The starting design is a nanobody that sits against a DUF371 domain-containing protein from an Archaeoglobi archaeon, covering a surface made mostly of loops.

Target: MIRIRARGHENIRATHRTTLEITKDEACTPRGDCIVAVSSDRSARDLNDELREPQWLRVVLRVPSGKKEIIEGFYPGHELTDERSIVLRKSDFICGRTLMIRCSKSAGDLSRDFVKELQKGAEVEIEIISLS

Starting nanobody: QVQLVESGGGLVQAGGSLRLSCAASGRTSDIFTNGWFRQAPGKEREFVAAIRVSTGTTYYADSVKGRFTISRDNAKNTVYLQMNSLKPEDTAVYYCAALVRISRDRPNEYSMYWGQGTQVTVSS

The predicted pose of the binder on its target:
Amino acid sequence: MIRIRARGHENIRATHRTTLEITKDEACTPRGDCIVAVSSDRSARDLNDELREPQWLRVVLRVPSGKKEIIEGFYPGHELTDERSIVLRKSDFICGRTLMIRCSKSAGDLSRDFVKELQKGAEVEIEIISLS
Amino acid sequence: QVQLVESGGGLVQAGGSLRLSCAASGRTSDIFTNGWFRQAPGKEREFVAAIRVSTGTTYYADSVKGRFTISRDNAKNTVYLQMNSLKPEDTAVYYCAALVRISRDRPNEYSMYWGQGTQVTVSS
Repeated sequence: MIRIRARGHENIRATHRTTLEITKDEACTPRGDCIVAVSSDRSARDLNDELREPQWLRVVLRVPSGKKEIIEGFYPGHELTDERSIVLRKSDFICGRTLMIRCSKSAGDLSRDFVKELQKGAEVEIEIISLS
Repeated sequence: QVQLVESGGGLVQAGGSLRLSCAASGRTSDIFTNGWFRQAPGKEREFVAAIRVSTGTTYYADSVKGRFTISRDNAKNTVYLQMNSLKPEDTAVYYCAALVRISRDRPNEYSMYWGQGTQVTVSS
């Protein structure tokens, strides 16, 4: 199990229909409509030593209120190279920031109540769990 | 573009063997990883096995380790799945998959291509 700590931000829109992004950047603009967490303590590159085999993953986002979101998708076993971001995609597009493809949810699928918590700058705990 | 065509599916008794084949055509030199997934009725598509084309490194789901073997004939652009000691739980549609480089100008970017699937049915 991988744990990542991040935060919400007032400019999070979380409206992108096919992607979801977690970034080390400390802020975002409304234009970054796939971003759901900032100030992440890890990027895609930081996960390479903990992810080696193609496998299904579950990503759980938690905020202090007790609200959570669950996203499942497939990690194809490619090299994770991005130094800033982690991206979850509904599509099959893979690049160095892509943790998972064929994801069950994008940023736009998060409940609006959860997004309101993110917009208040809430701490976000992110767990990545192997489903095999 | 890449096209993937599976063959070798069928009905087999428990304990038996089948060999699946998947022939690739099109931009086959851009295939990075070739592999197999399966989907049983009412279940999500699950990973079975993959082979990294450049290194020959293989990967297997825990449920098939020791029973299934993936291999690839690089000259024929064909990936194989040898399935031994088959169980009723292995019954599924088996899909060939390939990770394919999108363009030479953007290394490390890939898209996944899928075959249409071949049915494997294991009777008790």

Numbering is sequential along each chain, with no antibody scheme. The binder's CDR3 lies along target Asp92 to Cys95, while CDR2 meets target Glu53, Pro54 and Gly77. From the binder's framework, Phe37 and Phe47 rest on target Phe74, and Trp114 hydrogen-bonds to target Asp92.

All structures and outcomes here come from comparing computed models, not from measurement. Each round edits the parent, the best nanobody so far.

## Round 1

Arg52→Phe and Tyr59→Leu in CDR2, with Ser111→Asn in CDR3, reduce predicted binding. In the parent, binder Arg52 hydrogen-bonds to the backbone of target Gly77, and Tyr59 lies against target Glu53 and Pro54. A phenylalanine side chain cannot make that bond, which may contribute, but the variant's position is too uncertain to read new contacts.

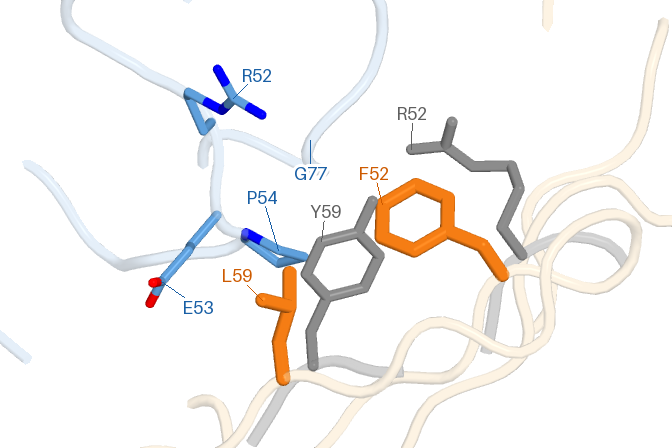
Tyr59→Leu and Arg52→Phe near target Glu53, Pro54 and Gly77, with old side chains gray, new ones orange and target residues blue. In every panel, a dashed line is a polar contact in that particular model; the text follows the consensus of the predictions, so the two can differ.

## Round 2

With Tyr59→Met, Leu99→Ser and Ser111→Arg, the design scores below the parent and has no reliable placement. Leu99 in CDR3 had covered target Pro76 and Ile94. Small, polar serine probably suits that nonpolar patch less well, though its effect is not isolated.

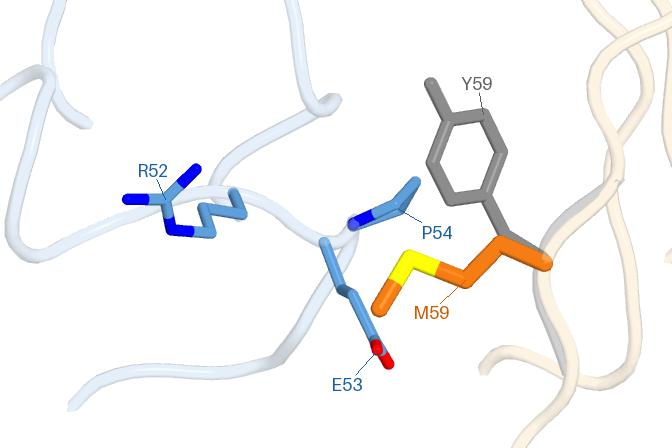
Tyr59→Met, overlaid on the parent's pose, near target Glu53 and Pro54.

## Round 3

Asn108→Tyr, Tyr110→His and Ser111→Arg, all in CDR3, weaken the modelled interaction. Binder Asn108 and Ser111 only graze the target, whereas Tyr110 both rests on target Ile94 and shares a backbone hydrogen bond with it. Position 110 thus seems to have most to lose, but the new arrangement is uncertain.

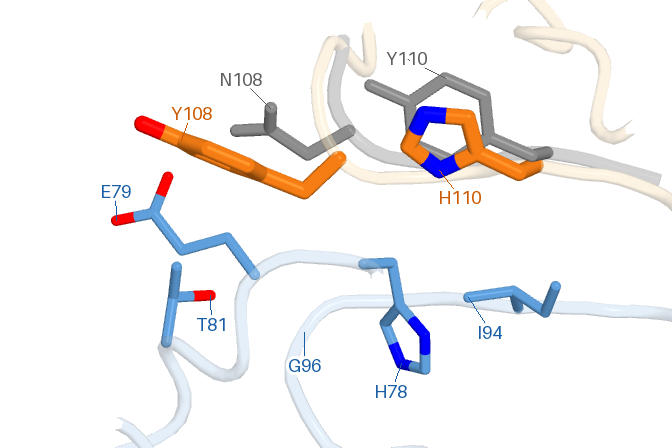
Tyr110→His and Asn108→Tyr near target His78, Thr81 and Ile94.

## Round 4

Pairing Tyr59→Leu with Tyr110→Arg greatly reduces predicted binding. Two separate patches, at target Pro54 and Ile94, each lose an aromatic partner. Charged arginine may be a poor neighbour for the isoleucine, although no dependable model shows this.

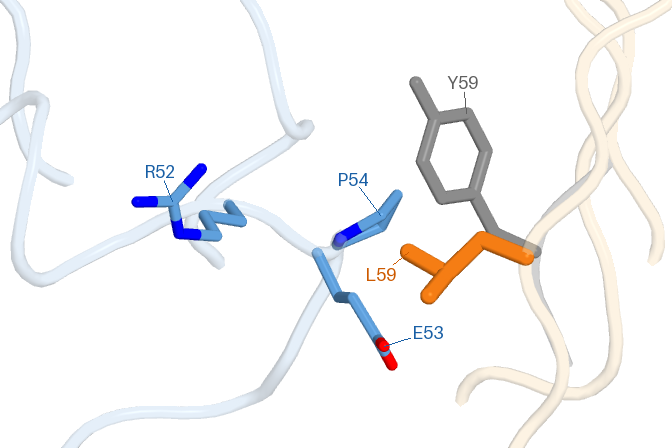
Tyr59→Leu, superimposed on the parent's pose, beside target Glu53 and Pro54.

## Round 5

Tyr59→Leu with Ile102→Thr scores far below the parent, leaving the binding geometry unresolved. Ile102 in CDR3 had leaned on target Phe93, and threonine offers that ring less nonpolar surface. Either edit could be responsible.

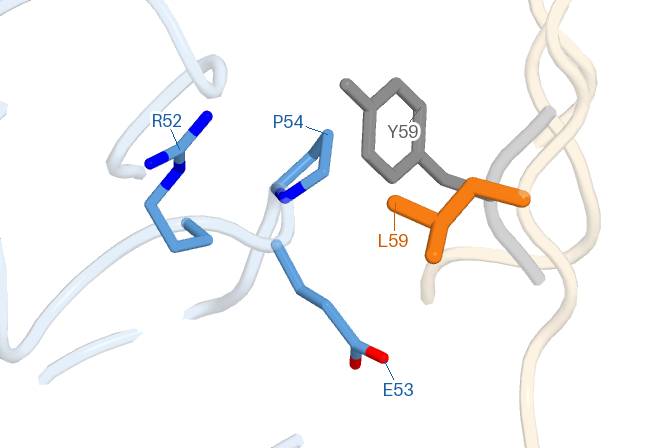
Tyr59→Leu with target Arg52, Glu53 and Pro54.

## Round 6

After Arg52→Tyr, Glu109→Phe and Ser111→Tyr, predicted binding is essentially unchanged. Binder Tyr52 keeps the bond to target Gly77, and Phe109 touches target Phe93 and Cys95 as glutamate did. Tyr111 now lies against target Asp92 and Phe93, and binder Met112 gains a backbone hydrogen bond with that aspartate. The contacts do not explain why these additions bring no gain. The starting design remains the parent.

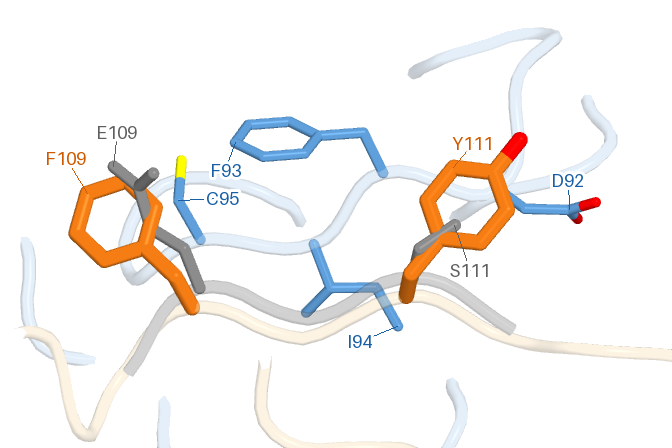
Glu109→Phe and Ser111→Tyr along target Asp92 to Cys95.

## Round 7

Ser111→Met alone makes the modelled interaction stronger. Where serine scarcely reached target Asp92, methionine settles against both Asp92 and Phe93, and the backbone bond from binder Met112 appears again. The long, flexible, nonpolar side chain plausibly fills space beside the ring and steadies CDR3. This design becomes the parent.

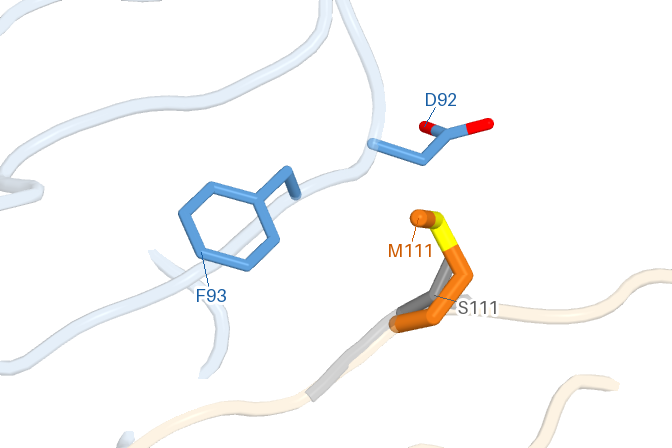
Ser111→Met beside target Asp92 and Phe93.

## Round 8

On its own, Tyr110→His reduces predicted binding. The backbone hydrogen bond to target Ile94 survives, but the packing against that residue is lost. This suggests that the side chain matters too, and that histidine's smaller, more polar ring covers the isoleucine less well.

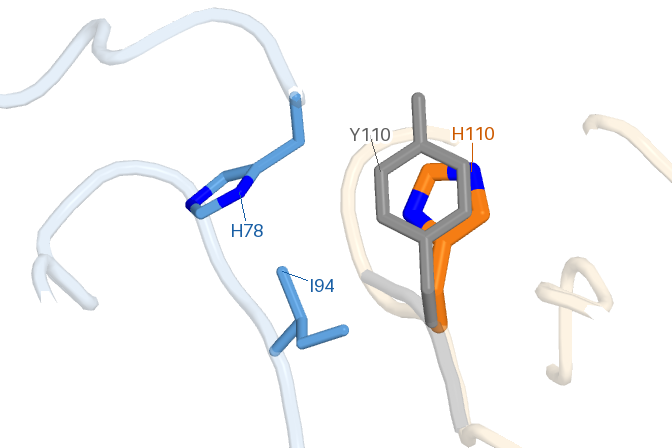
Tyr110→His beside target His78 and Ile94.

## Round 9

Arg106→Tyr scores about level with the parent and is not kept. Neither side chain at this CDR3 position holds a lasting contact with the target, which probably explains the indifference.

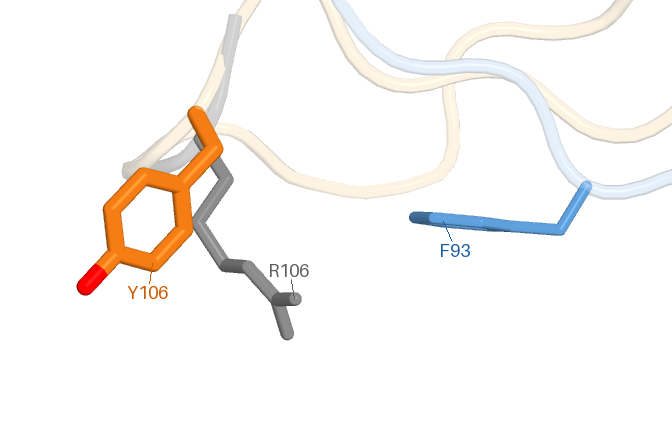
Arg106→Tyr shown with target Phe93.

## Round 10

With Arg106→Thr and Tyr110→Arg, the modelled interaction gets much weaker, and the nanobody cannot be placed reliably. Since position 106 has no stable contact and tolerates tyrosine, the likelier cause is losing the aromatic ring against target Ile94.

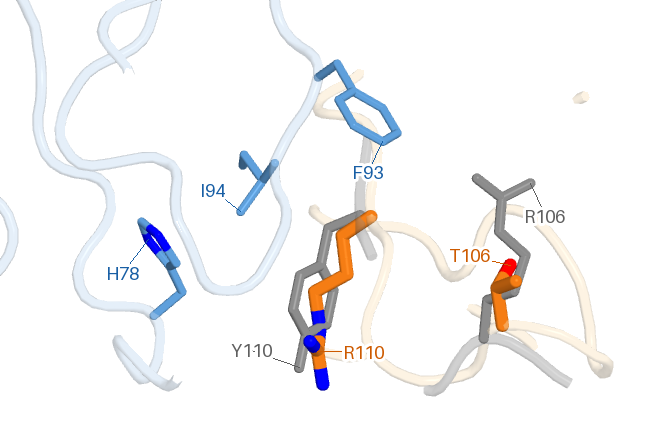
Tyr110→Arg and Arg106→Thr with target His78, Phe93 and Ile94.

## Round 11

Phe32→Val and Thr33→Leu in CDR1, together with Asn108→Ile, improve predicted binding. Position 32 has no lasting contact before or after. Leu33 reaches target Pro54 and Gly77, adding nonpolar contact that threonine lacked. Ile108 gives up the parent's hydrogen bond to target Thr81 and only brushes target Ile94 to Gly96.

Elsewhere, binder Arg52 gains a hydrogen bond to the backbone of the target's own Arg52. Binder Leu99 trades target Ile94 for His78, and binder Glu109 leaves target Cys95. The gain cannot be assigned to one edit, and all three are carried forward.

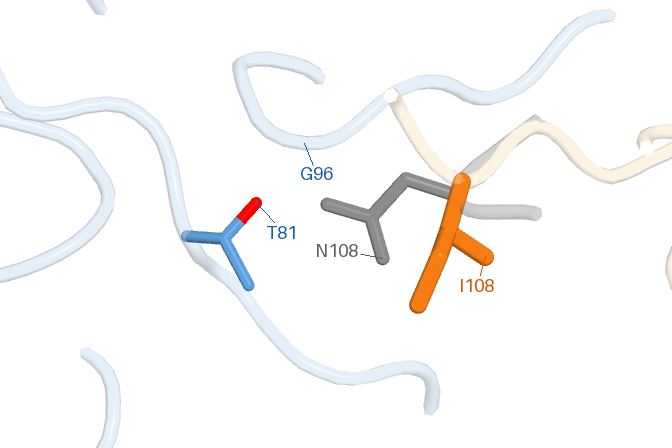
Asn108→Ile near target Thr81 and Gly96.

## Round 12

The combination of Leu33→Ser, Tyr110→Phe and Met111→Glu scores far below the parent and yields no trustworthy arrangement. Serine probably forfeits leucine's reach to target Pro54, while glutamate would bring a negative charge beside target Asp92. Neither effect can be separated from the edit at 110.

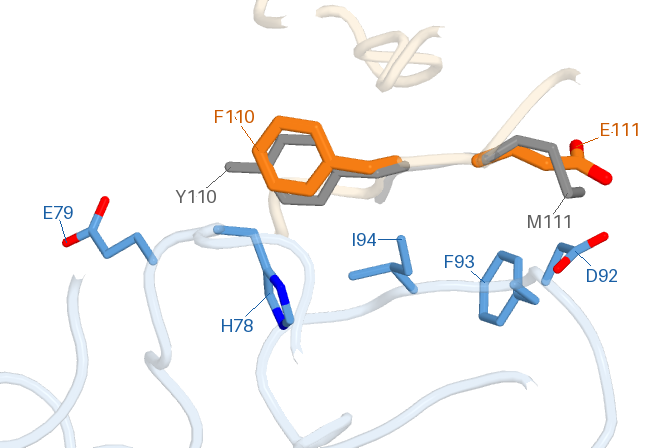
Tyr110→Phe and Met111→Glu near target His78, Asp92, Phe93 and Ile94.

## Round 13

Predicted binding falls sharply with Leu33→Ile, Tyr59→Met and Tyr110→Phe. Ile33, branched closer to its backbone, loses target Pro54 and only skims Pro76 and Gly77. Met59 retains target Glu53 and Pro54, and Phe110 retains target His78 and Ile94, including the backbone bond. Poorer fit at 33 or the missing tyrosine hydroxyls might matter, but the contacts hardly explain so large a drop.

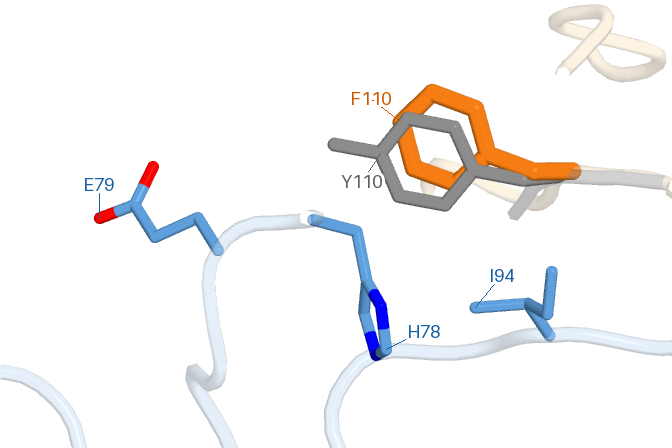
Tyr110→Phe beside target His78, Glu79 and Ile94.

## Round 14

Leu99→Tyr and Ile108→Thr make the modelled interaction far weaker. Binder Leu99 sits against target Pro76 and His78, while Ile108 is peripheral. A bulky, rigid ring may not fit at 99, though the variant's placement is too doubtful to confirm crowding.

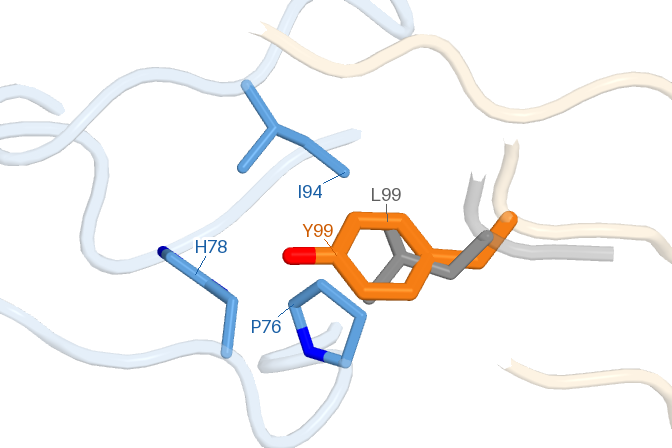
Leu99→Tyr near target Pro76, His78 and Ile94.

## Round 15

Tyr59→Val with Leu99→Met scores above the parent. Val59 keeps target Glu53 but releases Pro54, which binder Ala50 now touches. Met99 keeps target Pro76 and exchanges His78 for Ile94, perhaps because an unbranched chain adapts well to this nonpolar patch. Binder Phe37 gains target Trp56 and binder Met112 gains target Ile94, while Leu33 loses target Gly77. The benefit may come from this wider resettling, and both edits are kept.

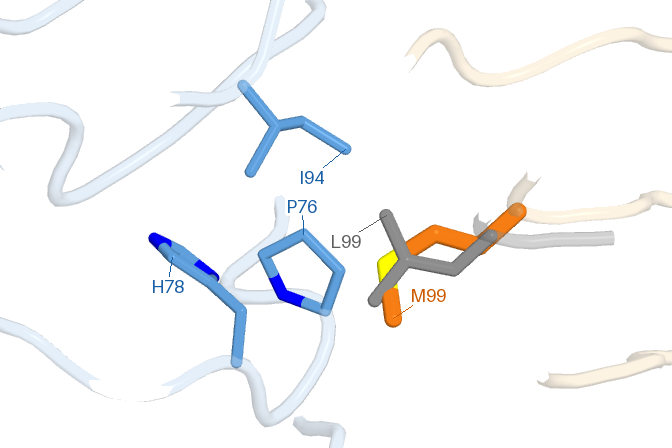
Leu99→Met near target Pro76, His78 and Ile94.

## The final design

The best design carries Phe32→Val, Thr33→Leu, Tyr59→Val, Leu99→Met, Asn108→Ile and Ser111→Met. It scores far above the start, and its interface is predicted with confidence.

Final nanobody: QVQLVESGGGLVQAGGSLRLSCAASGRTSDIVLNGWFRQAPGKEREFVAAIRVSTGTTVYADSVKGRFTISRDNAKNTVYLQMNSLKPEDTAVYYCAAMVRISRDRPIEYMMYWGQGTQVTVSS

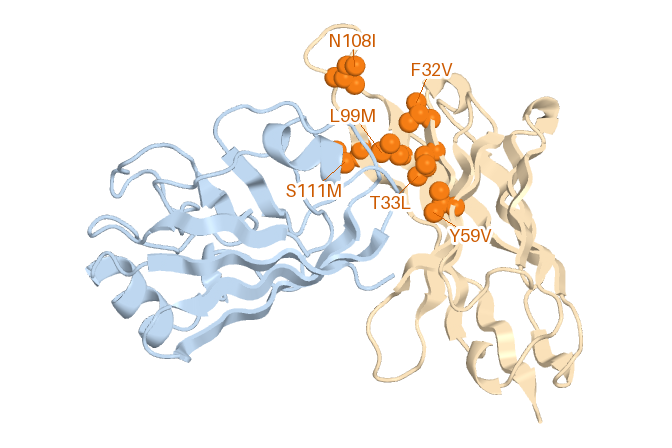
The whole final complex, with the target pale blue, the binder pale orange and side chains that differ from the start as orange spheres.

The predictions favor a CDR3 that pairs its backbone with target Asp92 and Ile94 and surrounds that loop with largely nonpolar side chains. The clearest evidence supports tyrosine at binder position 110 and methionine at 111. Binder Met99 and Met112 cover target Pro76 and Ile94, and Ile102 meets target Phe93.

Around target Pro54, the favored binder offers Leu33, Phe47 and Ala50 for packing, with Arg52 donating hydrogen bonds to nearby target backbone. Position 59 need not be aromatic, at least alongside Met99. The framework aromatics Phe37, Phe47 and Trp114 hold their contacts from start to finish, though no edit tests them.

The predictions argue against histidine at binder position 110. More tentatively, since the evidence comes from combined edits, they favor avoiding charge at 110 or 111, small polar residues at 33, 99 or 102, and a bulky ring at 99.